Engineer: The target is a YdhG-like domain-containing protein from Bacteroidota, possibly just one domain of it. What is the site like?

Target sequence: MKTETEKVNEFMQKFNHPLQEEMDAVREIIMKANASIGEHIKWGMPSFFYKNDMATFAPKAKKYVQIVFHKGVLLDDGSGLLEGDHPERRDAKFHNMEDVKAKQSNLGKVVNNWVKIMNQ

Starting minibinder, 75 residues: DEEDEDADWLLLIGLLIMIDLDDEMDEMGLDEVLAIVKQKMSAVEEFIESEEEKEIWEKIEDEMLEQVKEEFAKR

Modelled complex:
């Protein structure tokens, strides 16, 4: 029986996104930001959770890595990382590895804000 | 590029539907969730004109319905 992380590993190896290295880096940043974050495949894409689902990679964009924060409206820190005007969802986008590195600190803060909210 | 964009668009739409339903599913029974997923997927299908895209969409729907069943089995 495969663990959830093994299932995500298999997905990431087969997905072959044009920016797969960036996608792998974003996954690593999220998982390392807080030890309480879990991962699984849900709705066909890698998703990250603590108590409830937090964020899910989106499949469409080829020129950037996109991740959807399900309740991003609660996590917006004003840094520009979280984009959009949906009542709840927000998007984070990463155009290349330099962009991932530039956004790494704020991505980690957003993840830790989710954990804090879920503990309240 | 264009062909990839259309298929990936349908996957994104399906994903967003399920993301938006996720919290509501905790408070509903299996049959209710299955009916809502079918209803939302059918509404989107009305705007799909390509037979190839309709086949892709129906496959996405089947996968989402199976995942709903799997989620409820964990309860």
């Amino acid at each position: 029986m495969k663990t959830e992380t093994e299932k995500v590993n298999e997905f990431m190896q087969k997905f072959n996104h044009p920016l797969q290295e960036e996608m792998d880096a974003v996954r690593e940043i999220i998982m390392k930001a807080n030890a309480s974050i879990g991962e699984h495949i849900k709705w066909g894409m890698p998703s990250f959770f603590y108590k409830n689902d937090m964020a899910t990679f989106a499949p469409k964009a080829k020129k950037y890595v996109q991740i959807v924060f399900h309740k991003g409206v609660l996590l917006d820190d004003g840094s520009g990382l979280l984009e959009g005007d949906h009542p709840e969802r927000r998007d984070a986008k990463f155009h290349n590895m330099e962009d991932v590195k530039a956004k790494q600190s704020n991505l980690g803060k957003v993840v830790n804000n989710w954990v804090k909210i879920m503990n309240q | 590029d264009e062909e990839d964009e259309d298929a990936d668009w349908l996957l994104l739409i399906g994903l967003l539907i399920m993301i938006d339903l996720d919290d509501e599913m905790d408070e509903m029974g299996l049959d209710e969730v299955l009916a809502i997923v079918k209803q939302k997927m059918s509404a989107v299908e009305e705007f799909i004109e390509s037979e190839e895209e309709k086949e892709i969409w129906e496959k996405i729907e089947d996968e989402m319905l199976e995942q709903v069943k799997e989620e409820f089995a964990k309860r």

Analyst: The site spans strands and loops, mixing nonpolar side chains with charged ones, and the binder faces it with helices 1 and 3. The structures are computed, so every effect on binding is a prediction rather than a measurement. Each candidate is compared with the reference, the best design so far, initially the starting sequence.

Engineer: What happens with Leu12 to Tyr and Met18 to Arg, in the binder's helix 1?

Analyst: Together they are predicted to impair binding severely. In the reference, Leu12 rests against target Pro59 and Lys60, and Met18 against target Trp43. The candidate has no reliable placement. Added bulk or charge may disrupt that packing, but neither edit can be singled out.

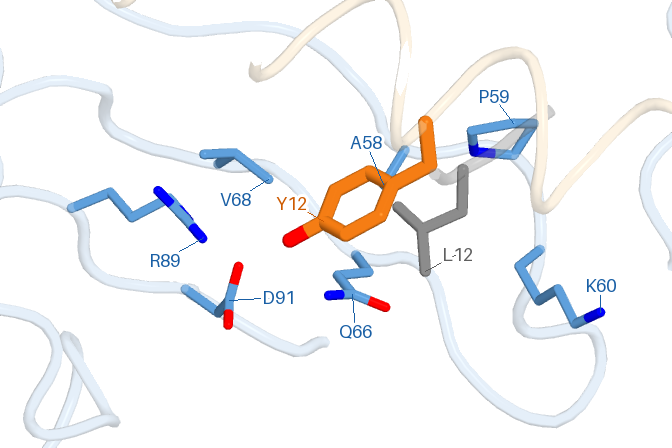
Binder Leu12 to Tyr, with the old side chain gray, the new one orange, and target residues including Pro59 and Lys60 blue. In every panel, a dashed line is a polar contact in that particular model; some don't hold up in repeat predictions, and the text doesn't count them.

Engineer: And Asp22 to Tyr, farther along that helix?

Analyst: That is predicted to impair binding. Asp22 forms a salt bridge with target Lys42, though it lies near the negative target Asp53. Tyrosine hydrogen-bonds to Lys42 and contacts it, Trp43 and Asp53. Binder Gln67 gains packing and Glu71 a salt bridge with Lys42, while binder Met25 leaves Trp43. The ring may disturb more than it adds.

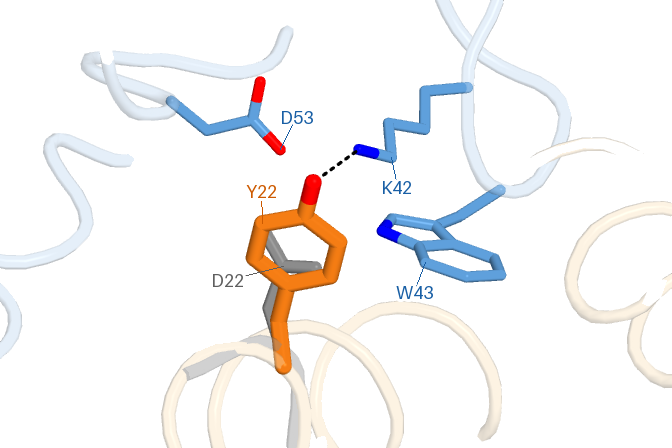
Binder Asp22 to Tyr beside target Lys42, Trp43 and Asp53.

Engineer: How about Leu15 to Asp?

Analyst: Predicted binding is greatly impaired. Leu15, midway along helix 1, nestles against target Trp43, Thr56 and Ala58, and with aspartate no dependable complex emerges. Burying a carboxylate on this largely nonpolar patch is probably costly.

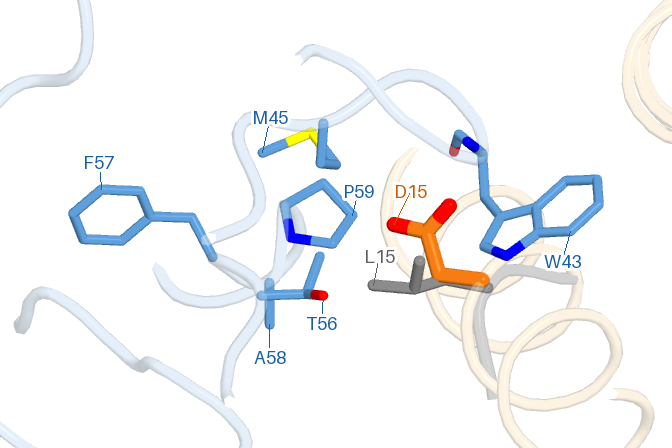
Binder Leu15 to Asp, overlaid on the earlier pose, with target Trp43, Thr56 and Ala58.

Engineer: What about Asp8 to Tyr with Ile19 to Val, both in helix 1?

Analyst: This pair is predicted to impair binding. Tyr8 keeps contact with target Lys60 and adds Pro59, but gives up the aspartate's salt bridge to target Lys62. The shorter Val19 retains target His70 and loses target Val68. Either loss could be responsible.

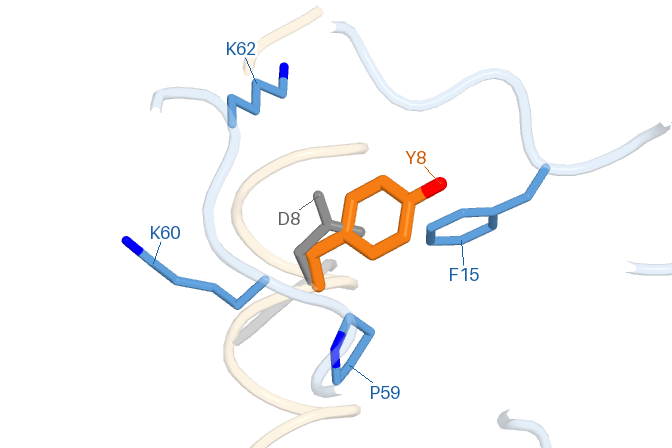
Binder Asp8 to Tyr near target Pro59, Lys60 and Lys62.

Engineer: What does Met18 to Ile do on its own?

Analyst: It is predicted to impair binding sharply. Methionine lies against target Trp43, whereas the isoleucine candidate cannot be positioned with confidence. Both are hydrophobic, so shape seems to matter: a flexible, unbranched chain may fit the ring where a branched one cannot.

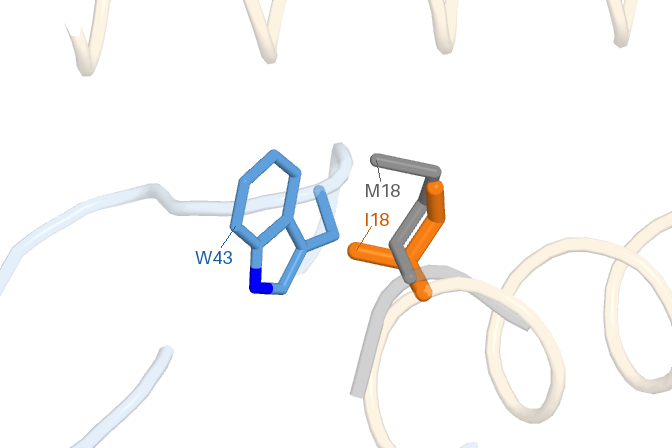
Binder Met18 to Ile next to target Trp43.

Engineer: And Asp8 to Ser together with Gln67 to Arg, in helix 3?

Analyst: A large impairment of binding is predicted. In the reference, Asp8 pairs with target Lys62, while Gln67 leans on target Trp43 and hydrogen-bonds to its backbone. The candidate's arrangement is too uncertain to show new contacts. Arginine may be unwelcome near target Lys42, but its effect is not isolated.

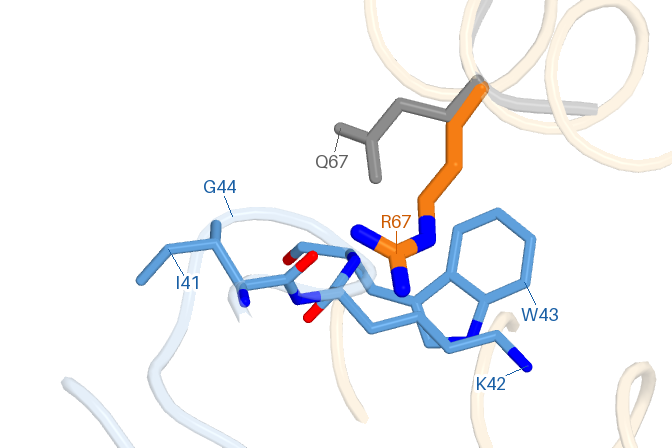
Binder Gln67 to Arg, superimposed on the earlier pose, with target Lys42, Trp43 and Gly44.

Engineer: Also in helix 3, what about the binder's Val68 to Arg?

Analyst: The edit is predicted to impair binding heavily. Valine is among the nonpolar side chains surrounding target Trp43, and arginine leaves no trustworthy bound structure. A long, charged chain probably fits that cluster poorly.

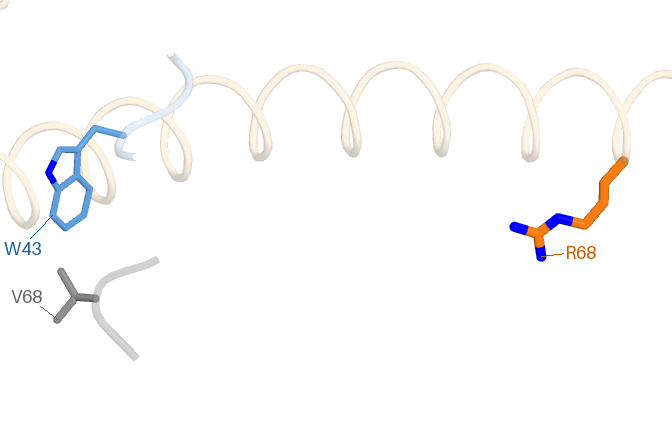
Binder Val68 to Arg, laid over the earlier pose, beside target Trp43.

Engineer: How do Asp20 to Glu and Glu71 to Ser fare?

Analyst: They are predicted to impair binding greatly. On helix 1, Asp20's salt bridge to target Arg89 gives way to a glutamate that only grazes Arg89 and His86. On helix 3, Ser71 loses the glutamate's contact with target Lys42. Binder Asp23 also ends up near the like-charged target Glu88. Keeping a charge evidently need not keep its salt bridge, though either edit could explain the outcome.

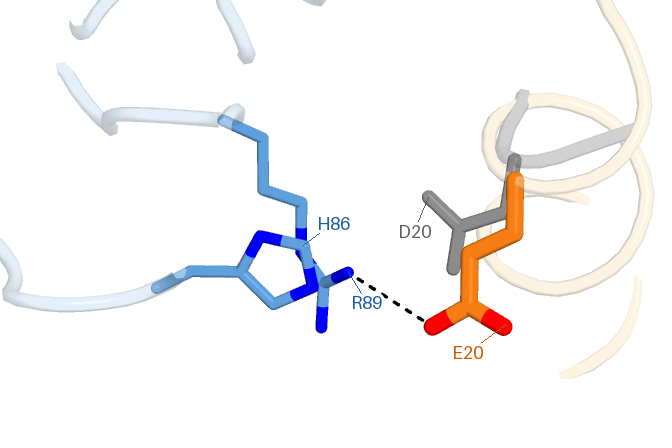
Binder Asp20 to Glu with target His86 and Arg89.

Engineer: What comes of Asp23 to Phe, in helix 1?

Analyst: Predicted binding is about unchanged, so the reference stays. A salt bridge with target Lys71 is exchanged for packing against Lys71 and Asn52, which may roughly compensate.

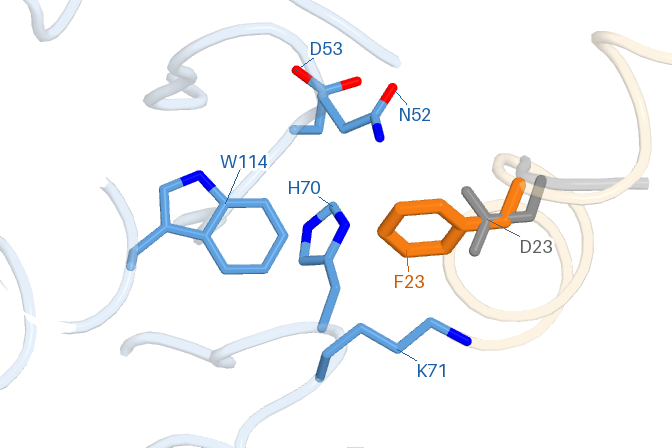
Binder Asp23 to Phe near target Asn52 and Lys71.

Engineer: And Asp4 to Ala, near the start of that helix?

Analyst: It is predicted to leave binding much the same, and is not kept. Asp4 only brushes target Lys62, and alanine has no persistent contact, so there seems little to lose.

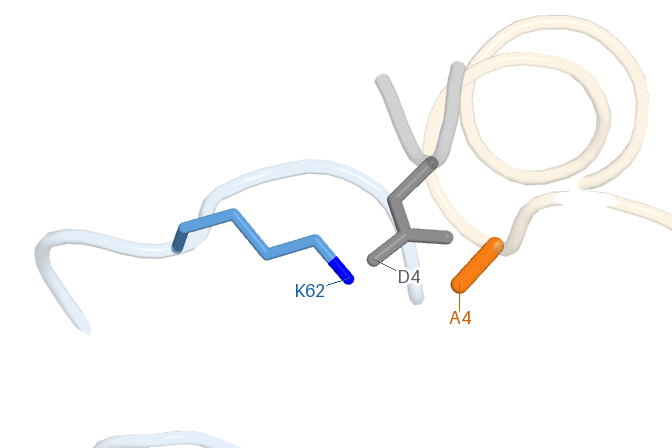
Binder Asp4 to Ala near target Lys62, with the old binder overlaid on the new pose.

Engineer: What about Asp22 to Glu?

Analyst: This edit is predicted to improve binding greatly, and the candidate becomes the reference. Position 22 trades its salt bridge with target Lys42 for a hydrogen bond and packing with target His70, while remaining near Asp53. Lys42 now pairs with binder Glu71 and touches binder Gln67. Those gains at Lys42 also appear with Tyr22, so the likelier explanation is that glutamate's extra methylene lets it reach His70 without a ring's bulk.

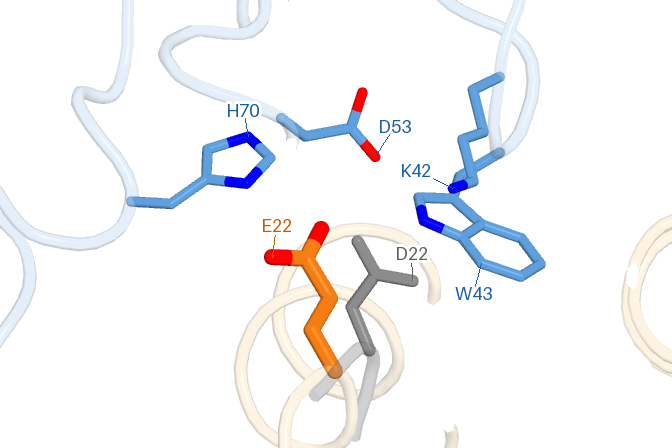
Binder Asp22 to Glu among target Lys42, Trp43, Asp53 and His70.

Engineer: From that reference, what do Met18 to Gln and Asp20 to Asn do?

Analyst: The prediction is severely impaired binding, with no reliable complex to inspect. Glutamine puts a polar amide where methionine meets target Trp43, and asparagine removes the charge that pairs with target Arg89. Either could be damaging.

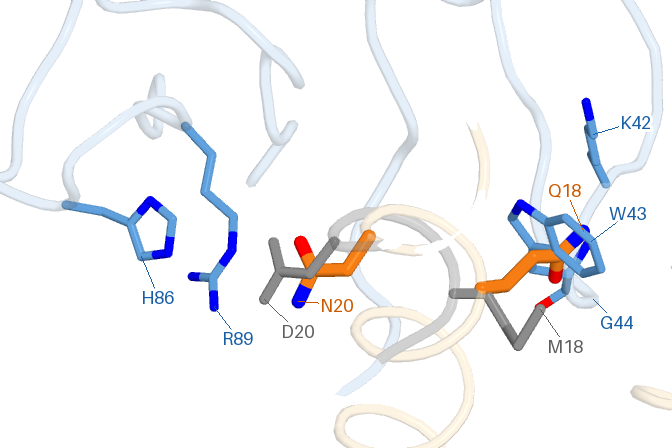
Binder Met18 to Gln and Asp20 to Asn, overlaid on the earlier pose, with target Trp43 and Arg89.

Engineer: And Asp8 to Asn with binder Val68 to Ser?

Analyst: That combination is predicted to impair binding drastically, and its placement is uncertain. Neutral asparagine cannot keep the salt bridge to target Lys62, and serine offers target Trp43 less nonpolar surface than valine. Their contributions cannot be separated.

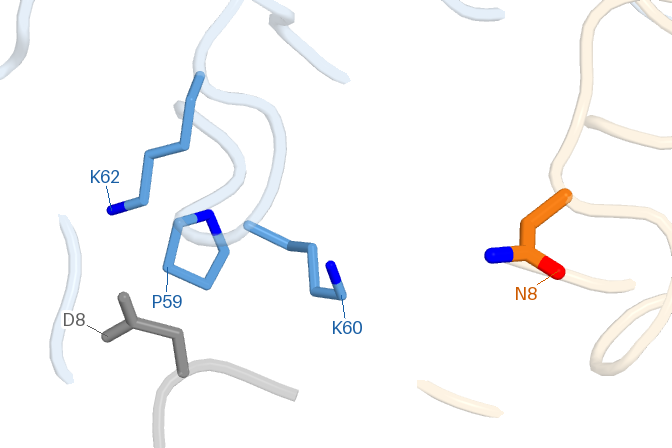
Binder Asp8 to Asn, set on the earlier pose, with target Pro59, Lys60 and Lys62.

Engineer: How about Leu15 to Ile with Asp23 to Arg?

Analyst: The pair is predicted to improve binding, so both edits join Glu22 in the reference. Position 15 shifts from target Trp43 and Thr56 to Met45 and Pro59. Position 23 loses its salt bridge with target Lys71 but also its like-charge encounter with target Glu88, which arginine just skims. Along helix 1, Glu5 takes over the salt bridge to target Lys62 from Asp8, Leu12 gains target Ala58, and Trp9 and Leu12 leave target Lys60. Repacking, reduced repulsion or both may help.

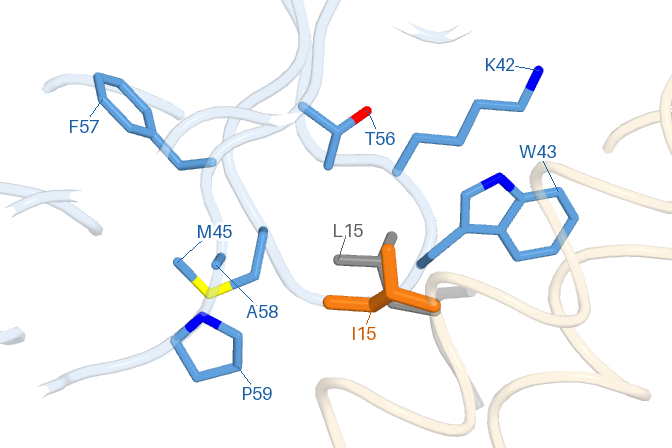
Binder Leu15 to Ile with target Trp43, Met45, Thr56 and Pro59.

Engineer: What about Asp26 to Lys in helix 1 and Glu63 to Phe in helix 3?

Analyst: Essentially no change in binding is predicted, and neither is carried forward. Neither original residue steadily touches the target. Lys26 hydrogen-bonds to target Asn52, and Phe63 settles against target Trp43 and Gly44. However, binder Gln67 loses its Lys42 contact and its hydrogen bond to the Trp43 backbone, perhaps cancelling the gains.

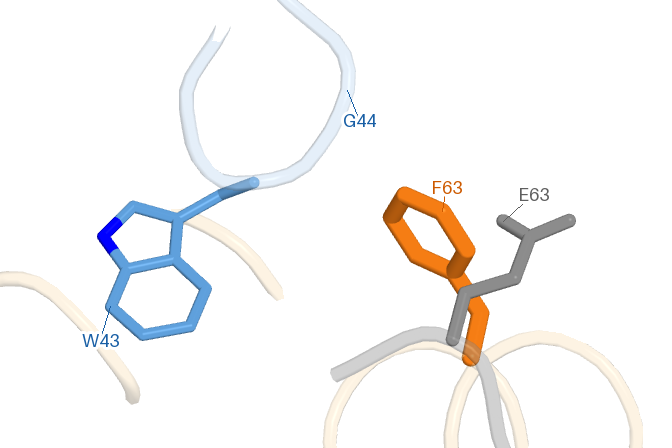
Binder Glu63 to Phe beside target Trp43 and Gly44.

Engineer: And Arg23 to Lys with binder Val68 to Tyr?

Analyst: These are predicted to impair binding sharply. Lysine, like arginine, hardly reaches target Glu88, and tyrosine, like valine, contacts target Trp43. Elsewhere, binder Glu5 loses its packing and salt bridge with target Lys62, and binder Glu71 its packing with target Lys42. The larger ring might shift the binder, but the contacts at the edited positions do not explain the drop.

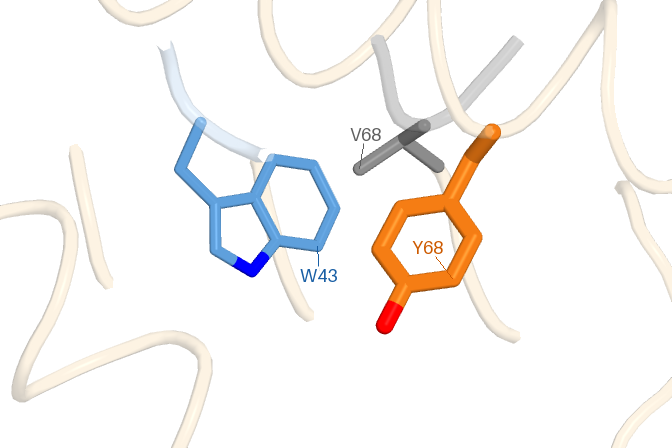
Binder Val68 to Tyr against target Trp43.

Engineer: What does Glu22 to Ser do?

Analyst: It is predicted to impair binding severely, leaving no convincing bound arrangement. Serine is probably too short to reproduce glutamate's hydrogen bond and packing with target His70, and it lacks the charge that lets aspartate pair with target Lys42.

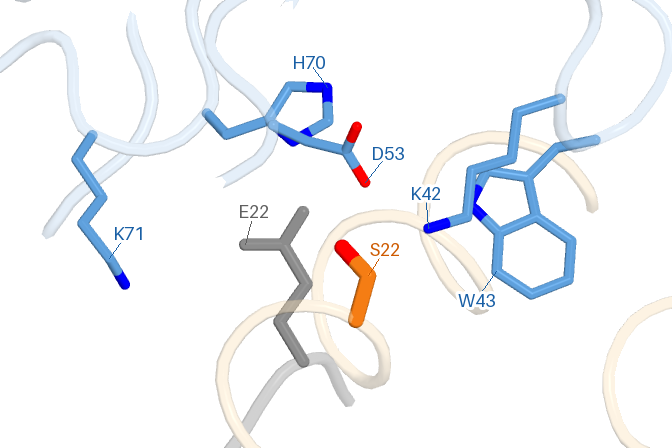
Binder Glu22 to Ser, superimposed on the earlier pose, with target Lys42, Asp53 and His70.

Engineer: Which design is best overall?

Analyst: The one carrying Leu15 to Ile, Asp22 to Glu and Asp23 to Arg. It is predicted to bind far better than the start, and its interface is modelled with confidence.

Final sequence: DEEDEDADWLLLIGILIMIDLEREMDEMGLDEVLAIVKQKMSAVEEFIESEEEKEIWEKIEDEMLEQVKEEFAKR

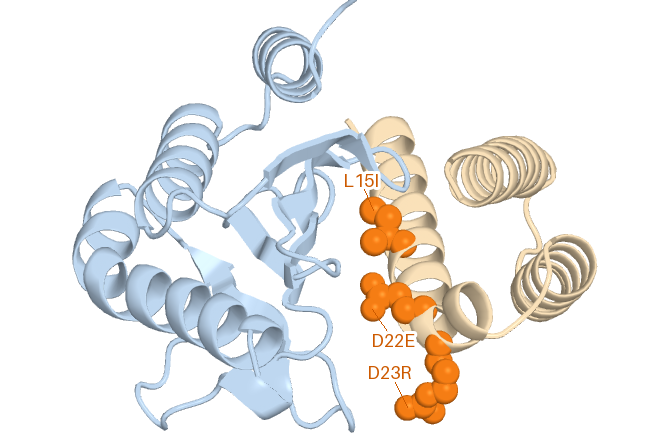
The final complex, with the target pale blue, the binder pale orange, and the changed side chains Ile15, Glu22 and Arg23 as orange spheres.

Engineer: So what does this target want from a binder?

Analyst: The predictions favor nonpolar packing around target Trp43 from binder Met18, Met25, Met64 and Val68, particularly flexible methionine at 18 and compact valine at 68, with Gln67 bonding to the Trp43 backbone. Binder Leu11, Leu12 and Ile15 cover the patch around target Pro59, while Leu16 and Ile19 cover target Val68.

Around this core, they favor polar side chains with suitable reach, most clearly binder Glu22 at target His70. Binder Glu5, Asp20 and Glu71 supply acidic partners for target Lys62, Arg89 and Lys42, respectively. Binder positions 4, 23, 26 and 63 appear more tolerant.

The predictions argue against aspartate at binder position 15, isoleucine at 18, tyrosine or serine at 22, and arginine at 68. They also suggest caution with added aromatic rings, whose new contacts can come at the expense of existing ones.